The target is a four helix bundle protein from Prevotella koreensis, possibly a single domain of it: MDIFSYRNLRVYQGALLLVTSIYNVVKCFPIEERYALSDQLRRAIVSVPSNLAEGLSRYSRKEQLHFMELSYGSLMEVMCQIEISKSLGYINEELFYSIESDIIVIAKQLSGLRKSLQASLNKKE

The starting binder is a nanobody (VHH) of 114 residues: QVQLVESGGGLVQAEGSLRLSCLVSGDISDDYVQGWYRQAPGKQREFVARIDDDDDTAYADSVRGRFTISKDNSKKTLYLQMGSLQPEDTAVYYCRLTGGGFYWGQGTQVTVSS

Modelled complex:
Amino acid sequence: MDIFSYRNLRVYQGALLLVTSIYNVVKCFPIEERYALSDQLRRAIVSVPSNLAEGLSRYSRKEQLHFMELSYGSLMEVMCQIEISKSLGYINEELFYSIESDIIVIAKQLSGLRKSLQASLNKKE
Amino acid sequence: QVQLVESGGGLVQAEGSLRLSCLVSGDISDDYVQGWYRQAPGKQREFVARIDDDDDTAYADSVRGRFTISKDNSKKTLYLQMGSLQPEDTAVYYCRLTGGGFYWGQGTQVTVSS
């Protein structure tokens, strides 16, 4: 049994890459955002892989699904905050669409995982 | 590993057309986004268009209505059909893929003369 099975998930690996991207992006934000938008973005993006790892460590499919939903919610929070960042002029269009593309892939992978876990729950009689 | 190779660039007169291709090789995930970006001399790289595995698209305002992104999954090829080309479209065009990693091609030059 692999104690760290979440490491093998493409969605987890992609989420870690996105963490790095977001951290690099927020370094360029104005200093007045340090404890505002920058802090919110860092917390939201870190929560994406964190909830994946925690969910996959759970025995119960129900708990696993709950944490996948928390991870998905954190990813949507990141997307919202990236839209805010673009609107405020902190990121340009090239960077925005680059990040959006990464989020789209991760969101689809999380949705697939959620569906798989839900199907596993529905088969129990 | 995933490799991206662009082709189809060249010199074209204003109001002309070109079709760029990006051949994808290697193993990619079932969920992906492919895109075109461009960089003119002395300018920052900019977004042109993207398409995901469900064929949802987005375009930069500067190219909407003139450029069409598409893909052929059987050929593992991404396309950018560029119409009504203007000198401002002169740039190196890059193909980007996200799906099992982040990948960029080496670019293909498009030059639009007046």
């Amino acid at each position: 049994m692999d104690i760290f099975s979440y490491r093998n998930l493409r969605v987890y690996q992609g989420a870690l890459l996105l963490v790095t991207s977001i951290y690099n992006v927020v370094k360029c934000f104005p200093i007045e955002e340090r404890y505002a938008l920058s802090d919110q973005l860092r917390r939201a993006i870190v929560s994406v892989p964190s909830n994946l790892a925690e969910g996959l460590s759970r025995y119960s499919r129900k708990e696993q699904l709950h944490f996948m939903e928390l991870s998905y919610g954190s990813l949507m929070e990141v997307m919202c905050q990236i839209e805010i960042s673009k609107s405020l002029g902190y990121i340009n269009e090239e960077l925005f669409y680059s990040i959006e593309s990464d989020i789209i892939v991760i969101a689809k992978q999380l949705s697939g995982l959620r569906k798989s876990l839900q199907a596993s729950l529905n088969k129990k009689e | 590993q995933v490799q991206l190779v662009e082709s189809g660039g060249g010199l074209v007169q204003a109001e002309g057309s070109l079709r760029l291709s990006c051949l994808v090789s290697g193993d990619i995930s079932d969920d992906y986004v492919q895109g075109w970006y461009r960089q003119a001399p002395g300018k920052q790289r900019e977004f042109v268009a993207r398409i995901d595995d469900d064929d949802d698209t987005a375009y930069a305002d500067s190219v909407r209505g003139r450029f069409t992104i598409s893909k052929d999954n059987s050929k593992k090829t991404l396309y950018l059909q560029m119409g009504s080309l203007q000198p401002e479209d002169t740039a190196v065009y890059y193909c980007r893929l996200t799906g099992g990693g982040f990948y960029w091609g080496q670019g293909t030059q498009v030059t639009v003369s007046s």

Residues are numbered sequentially along each chain, not by an antibody scheme. Every structure and every change in binding described here is a computer prediction, with nothing measured at the bench.

The site lies mainly along the target helix running from E93 to Q109, with R10 and L17 on a neighbouring helix. At one end, the nanobody's framework residues Y37, R45 and F47 meet the target's E94, Y97 and S98. In the middle, V33 of CDR1 rests against the target's S101, I104 and V105, while R50 of CDR2 and R96 of CDR3 form salt bridges with the target's E100 and D102, respectively. At the other end, the binder's D52, D53 and D54 gather around the target's K108.

Each step makes one or more substitutions in the running best, which is initially the starting design.

## Step 1: S29D

S29D leaves predicted binding about the same. The binder's S29, in CDR1, lies against the target's R10, and aspartate keeps that contact while adding a salt bridge. Opposite charges attract, but both must give up some water to pair, which may explain why the new bridge brings no clear benefit. The starting design remains the running best.

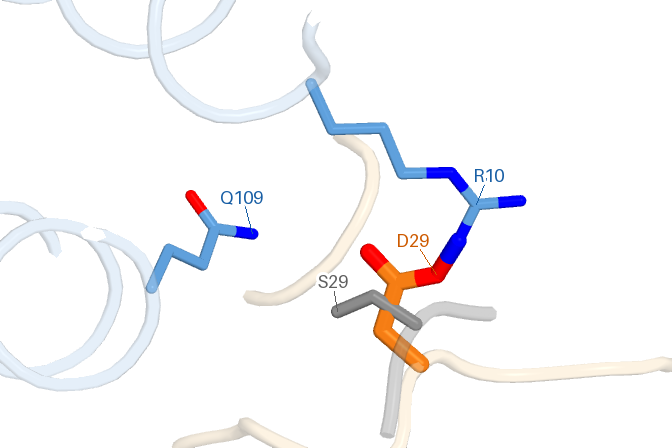
S29D is shown near the target's R10 and Q109, with the old side chain in gray, the new one in orange and target residues in blue. Here and below, any dashes link polar atoms that lie close in one sampled model; only those that persist from model to model count as bonds in the text.

## Step 2: T98S

With T98S, predicted binding is stronger. The binder's T98, in CDR3, touches the target's S101 and donates a hydrogen bond to its D102. Serine preserves both interactions and also nestles against D102. It is threonine without the methyl group, so a reasonable inference is that the smaller side chain fits more comfortably against the helix while still offering a hydroxyl. Elsewhere, the binder's E46 now sits near the like-charged E93 of the target, but the design gains overall. T98S is carried forward.

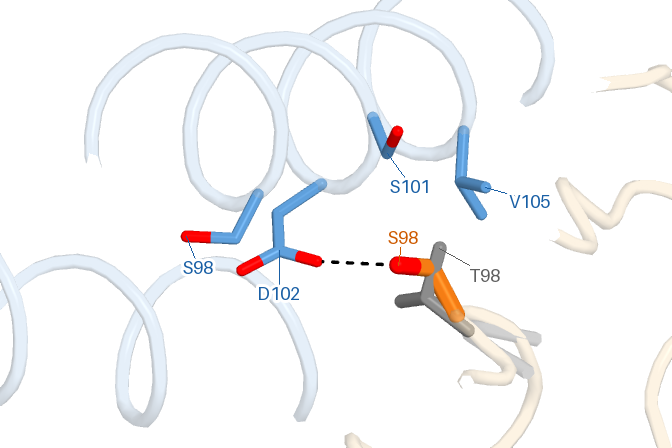
T98S is shown with the target's S98, S101, D102 and V105.

## Step 3: S29G + G100D

S29G + G100D comes out ahead in the prediction. Glycine at binder position 29 gives up the contact with the target's R10. Meanwhile CDR3 position 100, which had no consistent contact as glycine, gains an aspartate that lies against R10, forms a salt bridge with it and hydrogen bonds to the target's Q109.

The contact with R10 thus passes from CDR1 to CDR3. The new interactions offer a plausible explanation, but the substitutions arrive together, and neither can be credited alone. Both join the running best.

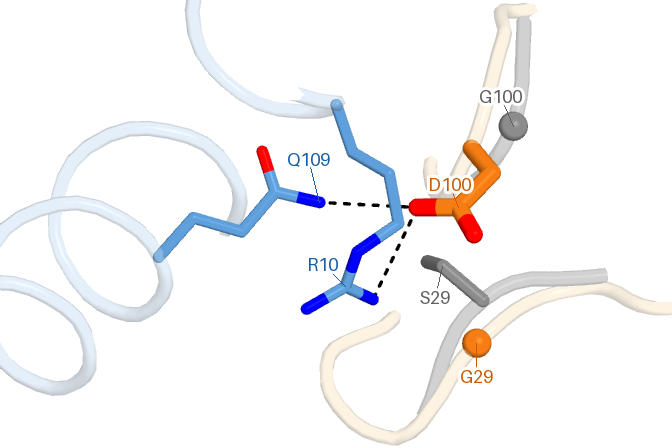
G100D and S29G are shown with the target's R10 and Q109.

## Step 4: V33P + S98D

Predicted binding is far weaker with V33P + S98D. Beforehand, the binder's V33 covers the target's S101, I104 and V105, and the binder's S98 hydrogen bonds to the target's D102. The variant cannot be placed on the target with confidence, so there are no new contacts to interpret.

Either substitution could be responsible. Proline restricts the backbone and removes its amide hydrogen, while aspartate would put a negative charge beside the target's D102. Neither is kept.

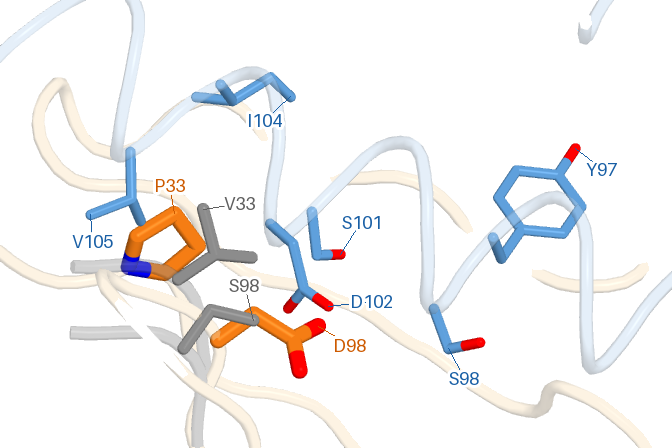
S98D and V33P, laid onto the earlier design's pose, are shown with the target's Y97, S98, S101, D102, I104 and V105.

## Step 5: R96W

R96W falls far behind in the prediction. The binder's R96 forms a salt bridge with the target's D102, lies along the target's S98 and hydrogen bonds to that residue's backbone. Tryptophan replaces all this with a contact to the target's S101.

The loss spreads to the framework: the binder's Y37 and Q44 lose their hydrogen bonds to the target's S98 backbone and N92, and R45 no longer rests against the target's E94. A rigid, neutral ring probably cannot supply the charge and reach that this acidic surface calls for. R96 stays.

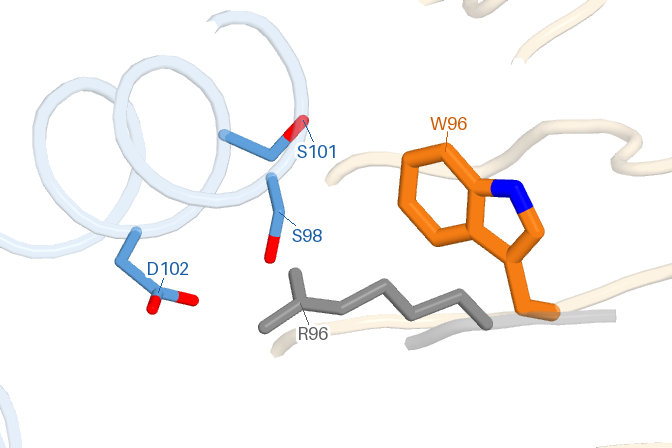
R96W is shown with the target's S98, S101 and D102.

## Step 6: D31I

D31I makes predicted binding weaker. The binder's D31, in CDR1, touches the target's K108 and Q109, whereas isoleucine finds no lasting partner and the nanobody shifts on the target. Its Y32 moves against the target's V105 and K108, and F47 gains a backbone hydrogen bond to the target's E94, but the framework loses the same contacts as in step 5. A branched, hydrophobic side chain appears ill suited to this polar edge of the site, and D31 is retained.

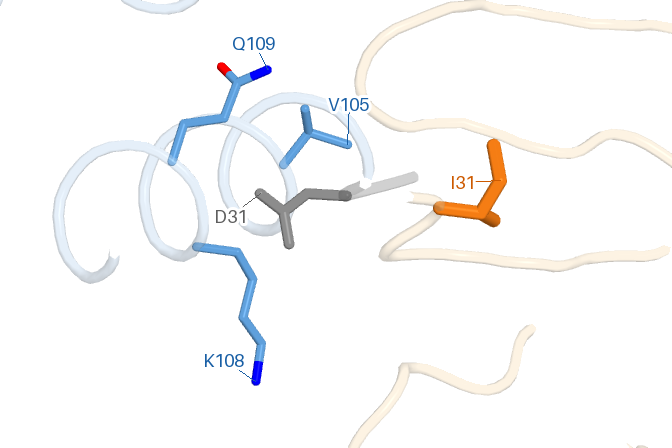
D31I is shown with the target's V105, K108 and Q109.

## Step 7: D53Y

The prediction hardly changes with D53Y. In CDR2, the binder's D53 trades its salt bridge with the target's K108 for a tyrosine ring lying against I104 and K108. The neighbouring D52 and D54 lose their bridges to K108 too, and the binder's Q44 loses its hydrogen bond to the target's N92.

Lysine has a long hydrocarbon stem as well as a charged tip, so aromatic contact may make up for the lost charge pairing. With no net gain, the running best is unchanged.

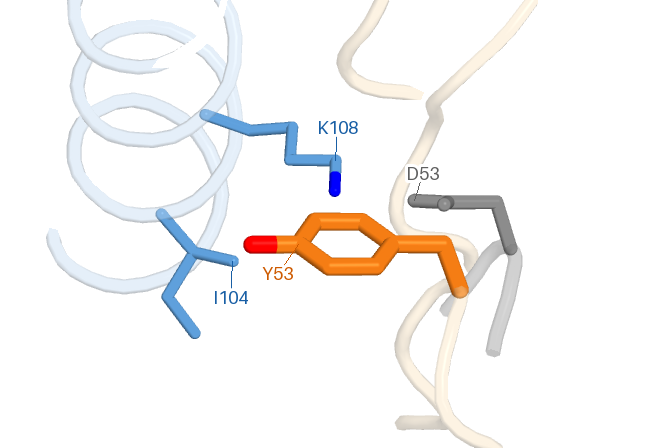
D53Y is shown with the target's I104 and K108.

## Step 8: S98T

S98T, which restores the original threonine, gives far weaker predicted binding. Threonine keeps serine's contacts with the target's S101 and D102, including the hydrogen bond, and also reaches V105. However, the binder's R96 loses its hydrogen bond to the backbone of the target's S98, and the binder's D100 loses its bond to the target's Q109.

This agrees with step 2 and suggests that the extra methyl group nudges CDR3 out of its preferred position. A residue can touch more of the target and still make the whole interface less favorable. Serine stays.

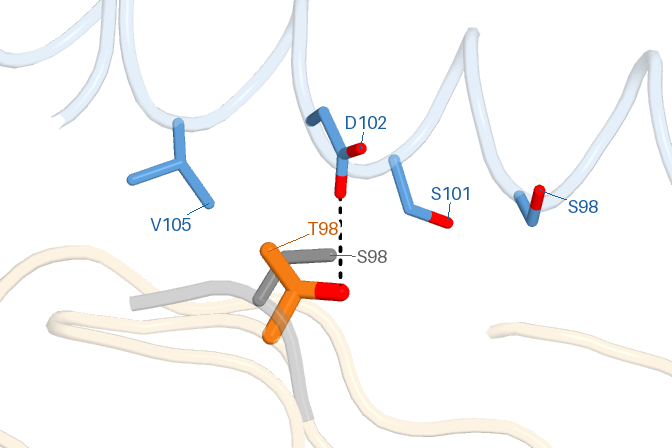
S98T is shown with the target's S98, S101, D102 and V105.

## Step 9: D100L

D100L comes out level in the prediction. Leucine at binder position 100 still lies against the target's R10, but can form neither the salt bridge with it nor the hydrogen bond to Q109. Those polar interactions therefore seem dispensable, provided a suitable side chain covers R10, which cautions against attributing the gain in step 3 to charge. The running best keeps D100.

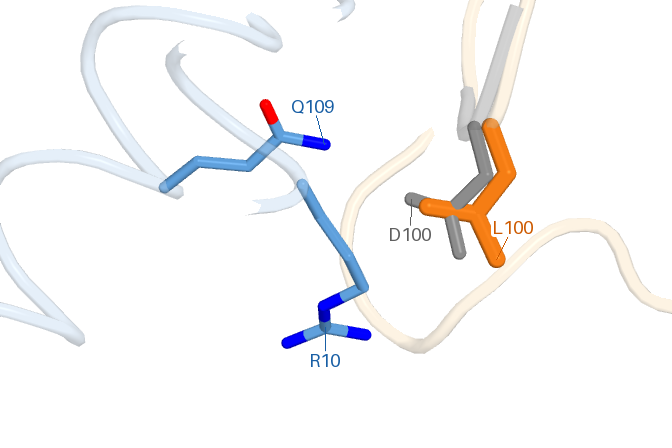
D100L is shown with the target's R10 and Q109.

## Step 10: A58L

Predicted binding is stronger with A58L. The binder's A58, in CDR2, makes no regular contact with the target, but the longer leucine reaches the target's Y97, which the binder's F47 already touches. An aromatic ring offers a broad surface for a hydrophobic side chain, and the gain probably comes from covering more of it without disturbing other contacts. A58L is carried forward.

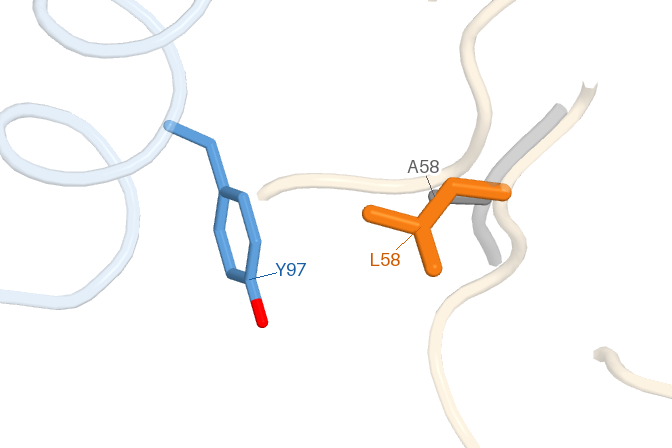
A58L is shown with the target's Y97.

## Step 11: D31S

D31S has little effect on predicted binding. In the running best, the binder's D31 touches the target's K108, and serine does the same. Elsewhere, the binder's D27 gains a salt bridge with the target's R10. Taken with step 6, this suggests that position 31 can do without a negative charge if its side chain remains polar. The substitution is not adopted.

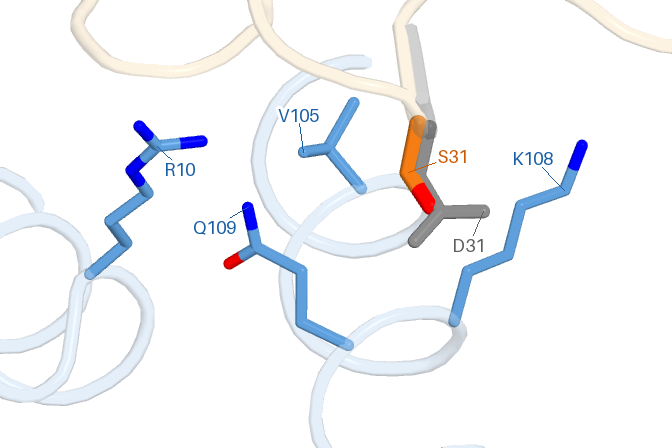
D31S is shown with the target's R10, V105, K108 and Q109.

## Step 12: V33A + D100V

V33A + D100V comes out behind in the prediction. Alanine at binder position 33 loses the target's I104 and only grazes S101 and V105. Valine at binder position 100 stays against the target's R10 but gives up the salt bridge and the hydrogen bond to Q109. New links from the binder's D27 to R10, and from its S98 to the target's S101, do not compensate.

Since leucine is tolerated at position 100, the lost hydrophobic contact at position 33 is the likelier cause. Valine is not leucine, however, and this pair cannot separate the effects. Both substitutions are dropped.

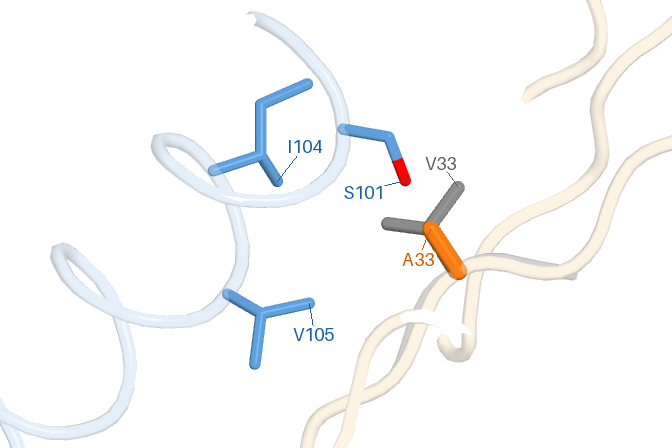
V33A is shown with the target's S101, I104 and V105.

## Step 13: R50V

With R50V, predicted binding is weaker. The binder's R50 forms a salt bridge with the target's E100, while the short, neutral valine only brushes the target's S101. The binder's F47 also loses contact with the target's E93, and the easing of the like-charge approach between the binder's E46 and E93 does not offset the losses. This position seems to need arginine's length, its charge or both, so R50 remains.

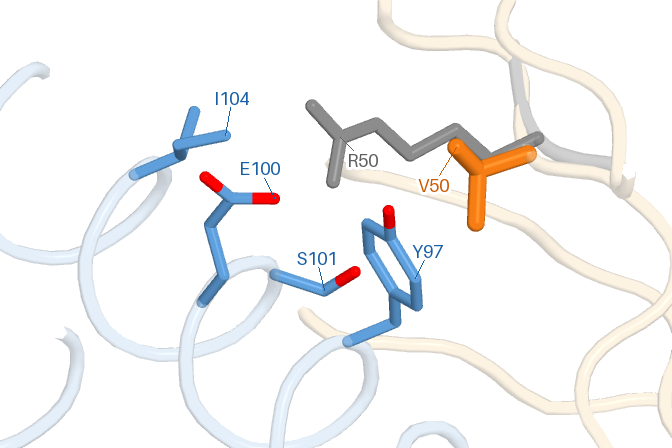
R50V is shown with the target's Y97, E100, S101 and I104.

## Step 14: S98N

S98N lands far behind in the prediction. Asparagine still touches the target's S101 and hydrogen bonds to D102, but no longer fits snugly against that aspartate. The binder's R96 exchanges its bond to the backbone of the target's S98 for another hydrogen bond to the same residue, while the binder's Y37 and F47 lose close contact with the target's S98 and E93, respectively.

As with threonine, the hydrogen bond to D102 survives while the surroundings suffer, pointing to size as the likely limit. Serine is retained.

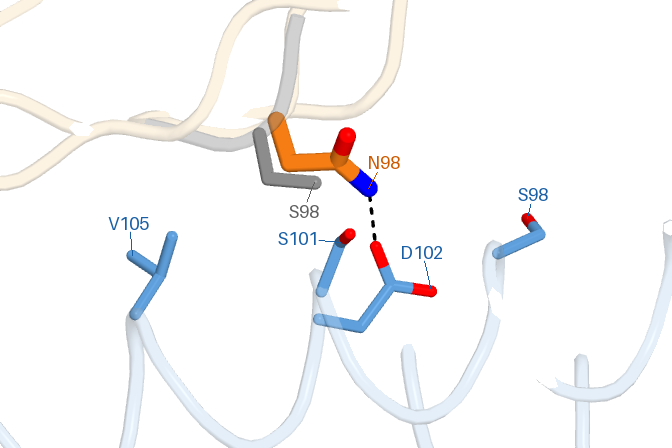
S98N is shown with the target's S98, S101, D102 and V105.

## Step 15: R50L + S98Y

Predicted binding is far weaker with R50L + S98Y, and no reliable arrangement of the complex emerges. Leucine cannot reproduce the salt bridge from the binder's R50 to the target's E100, and tyrosine is much larger than the serine that sits against the target's S101 and D102. Earlier steps make both substitutions suspect, though their shares of the loss are unknown. The running best stands.

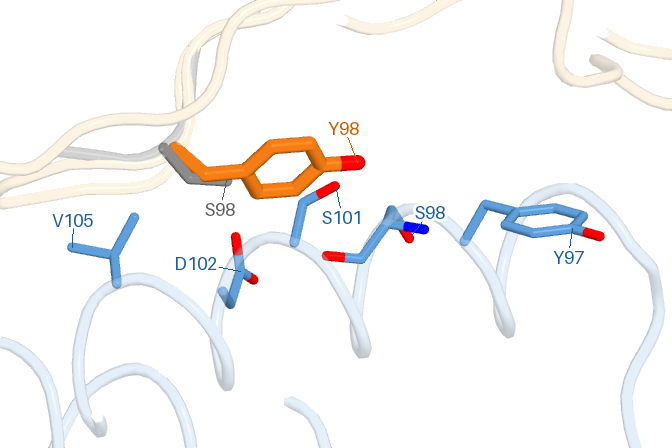
S98Y, laid onto the earlier design's pose, is shown with the target's Y97, S98, S101, D102 and V105.

## Step 16: D31E

D31E leaves the prediction essentially unchanged. Glutamate keeps the binder's contact with the target's K108 and, being one carbon longer than aspartate, also reaches Q109. The extra reach brings no evident advantage. Aspartate, serine and glutamate all perform similarly here, consistent with a general preference for polar side chains. D31 stays.

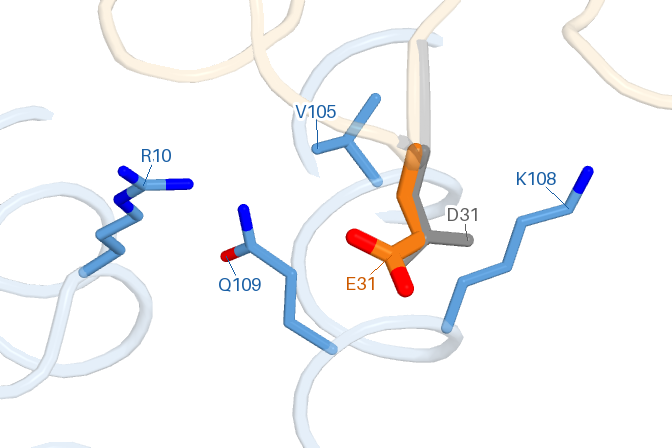
D31E is shown with the target's R10, V105, K108 and Q109.

## Step 17: D52H

D52H neither gains nor loses appreciably in the prediction. The binder's D52 forms a salt bridge with the target's K108, whereas histidine makes only glancing contact with I104 and K108. The binder's D54 also loses its bridge to K108, while its F102 gains contact with the target's I106. As in step 7, the acidic cluster in CDR2 appears to tolerate change. The substitution is not kept.

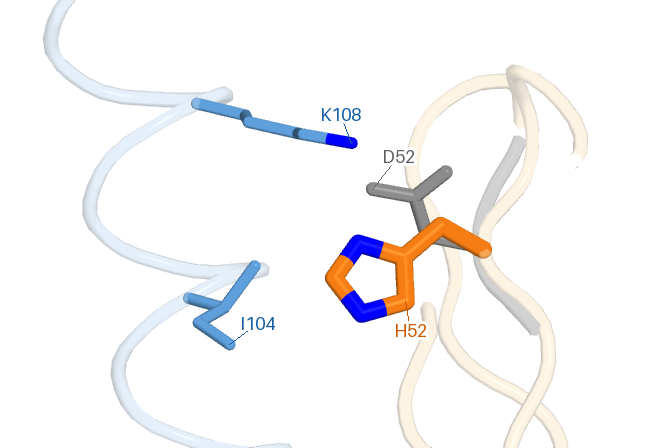
D52H is shown with the target's I104 and K108.

## The resulting design

The best design overall is the one reached in step 10, carrying S29G + A58L + T98S + G100D. Its predicted binding is far stronger than that of the starting nanobody, and its interface is modelled with confidence.

Its sequence is: QVQLVESGGGLVQAEGSLRLSCLVSGDIGDDYVQGWYRQAPGKQREFVARIDDDDDTLYADSVRGRFTISKDNSKKTLYLQMGSLQPEDTAVYYCRLSGDGFYWGQGTQVTVSS

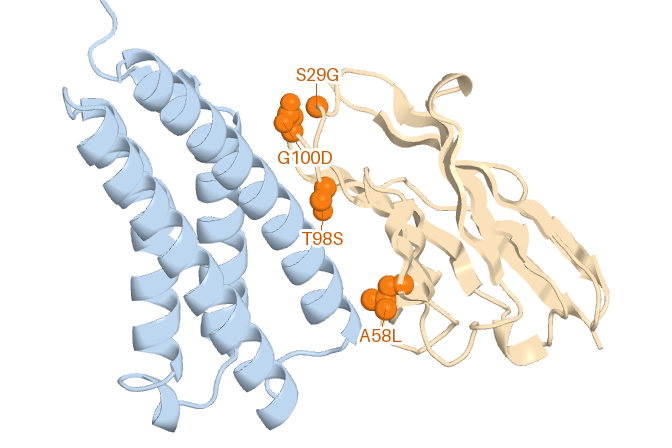
The whole final complex is shown with the target in pale blue, the binder in pale orange and the side chains that differ from the start as orange spheres.

## What this target wants from a binder

The predictions favor a close fit along the middle of the target's main helix. They favor arginines at binder positions 96 and 50, facing the target's D102 and E100, and a small serine at position 98 to hydrogen bond to D102. They also favor leucine at position 58 over the target's Y97, and probably a hydrophobic side chain of valine's size at position 33, against the target's I104 and V105. The framework's Y37, R45 and F47 complete this surface, although they are never substituted here.

The edges are more permissive. Binder position 100 accepts aspartate or leucine against the target's R10, position 31 accepts several polar residues, and individual salt bridges to the target's K108 can be given up with little predicted cost.

The changes to avoid, according to the predictions, are enlarging the binder's S98, replacing R96 or R50 with a hydrophobic residue, and putting isoleucine at position 31. An added contact is most promising when it leaves the neighbouring interactions intact.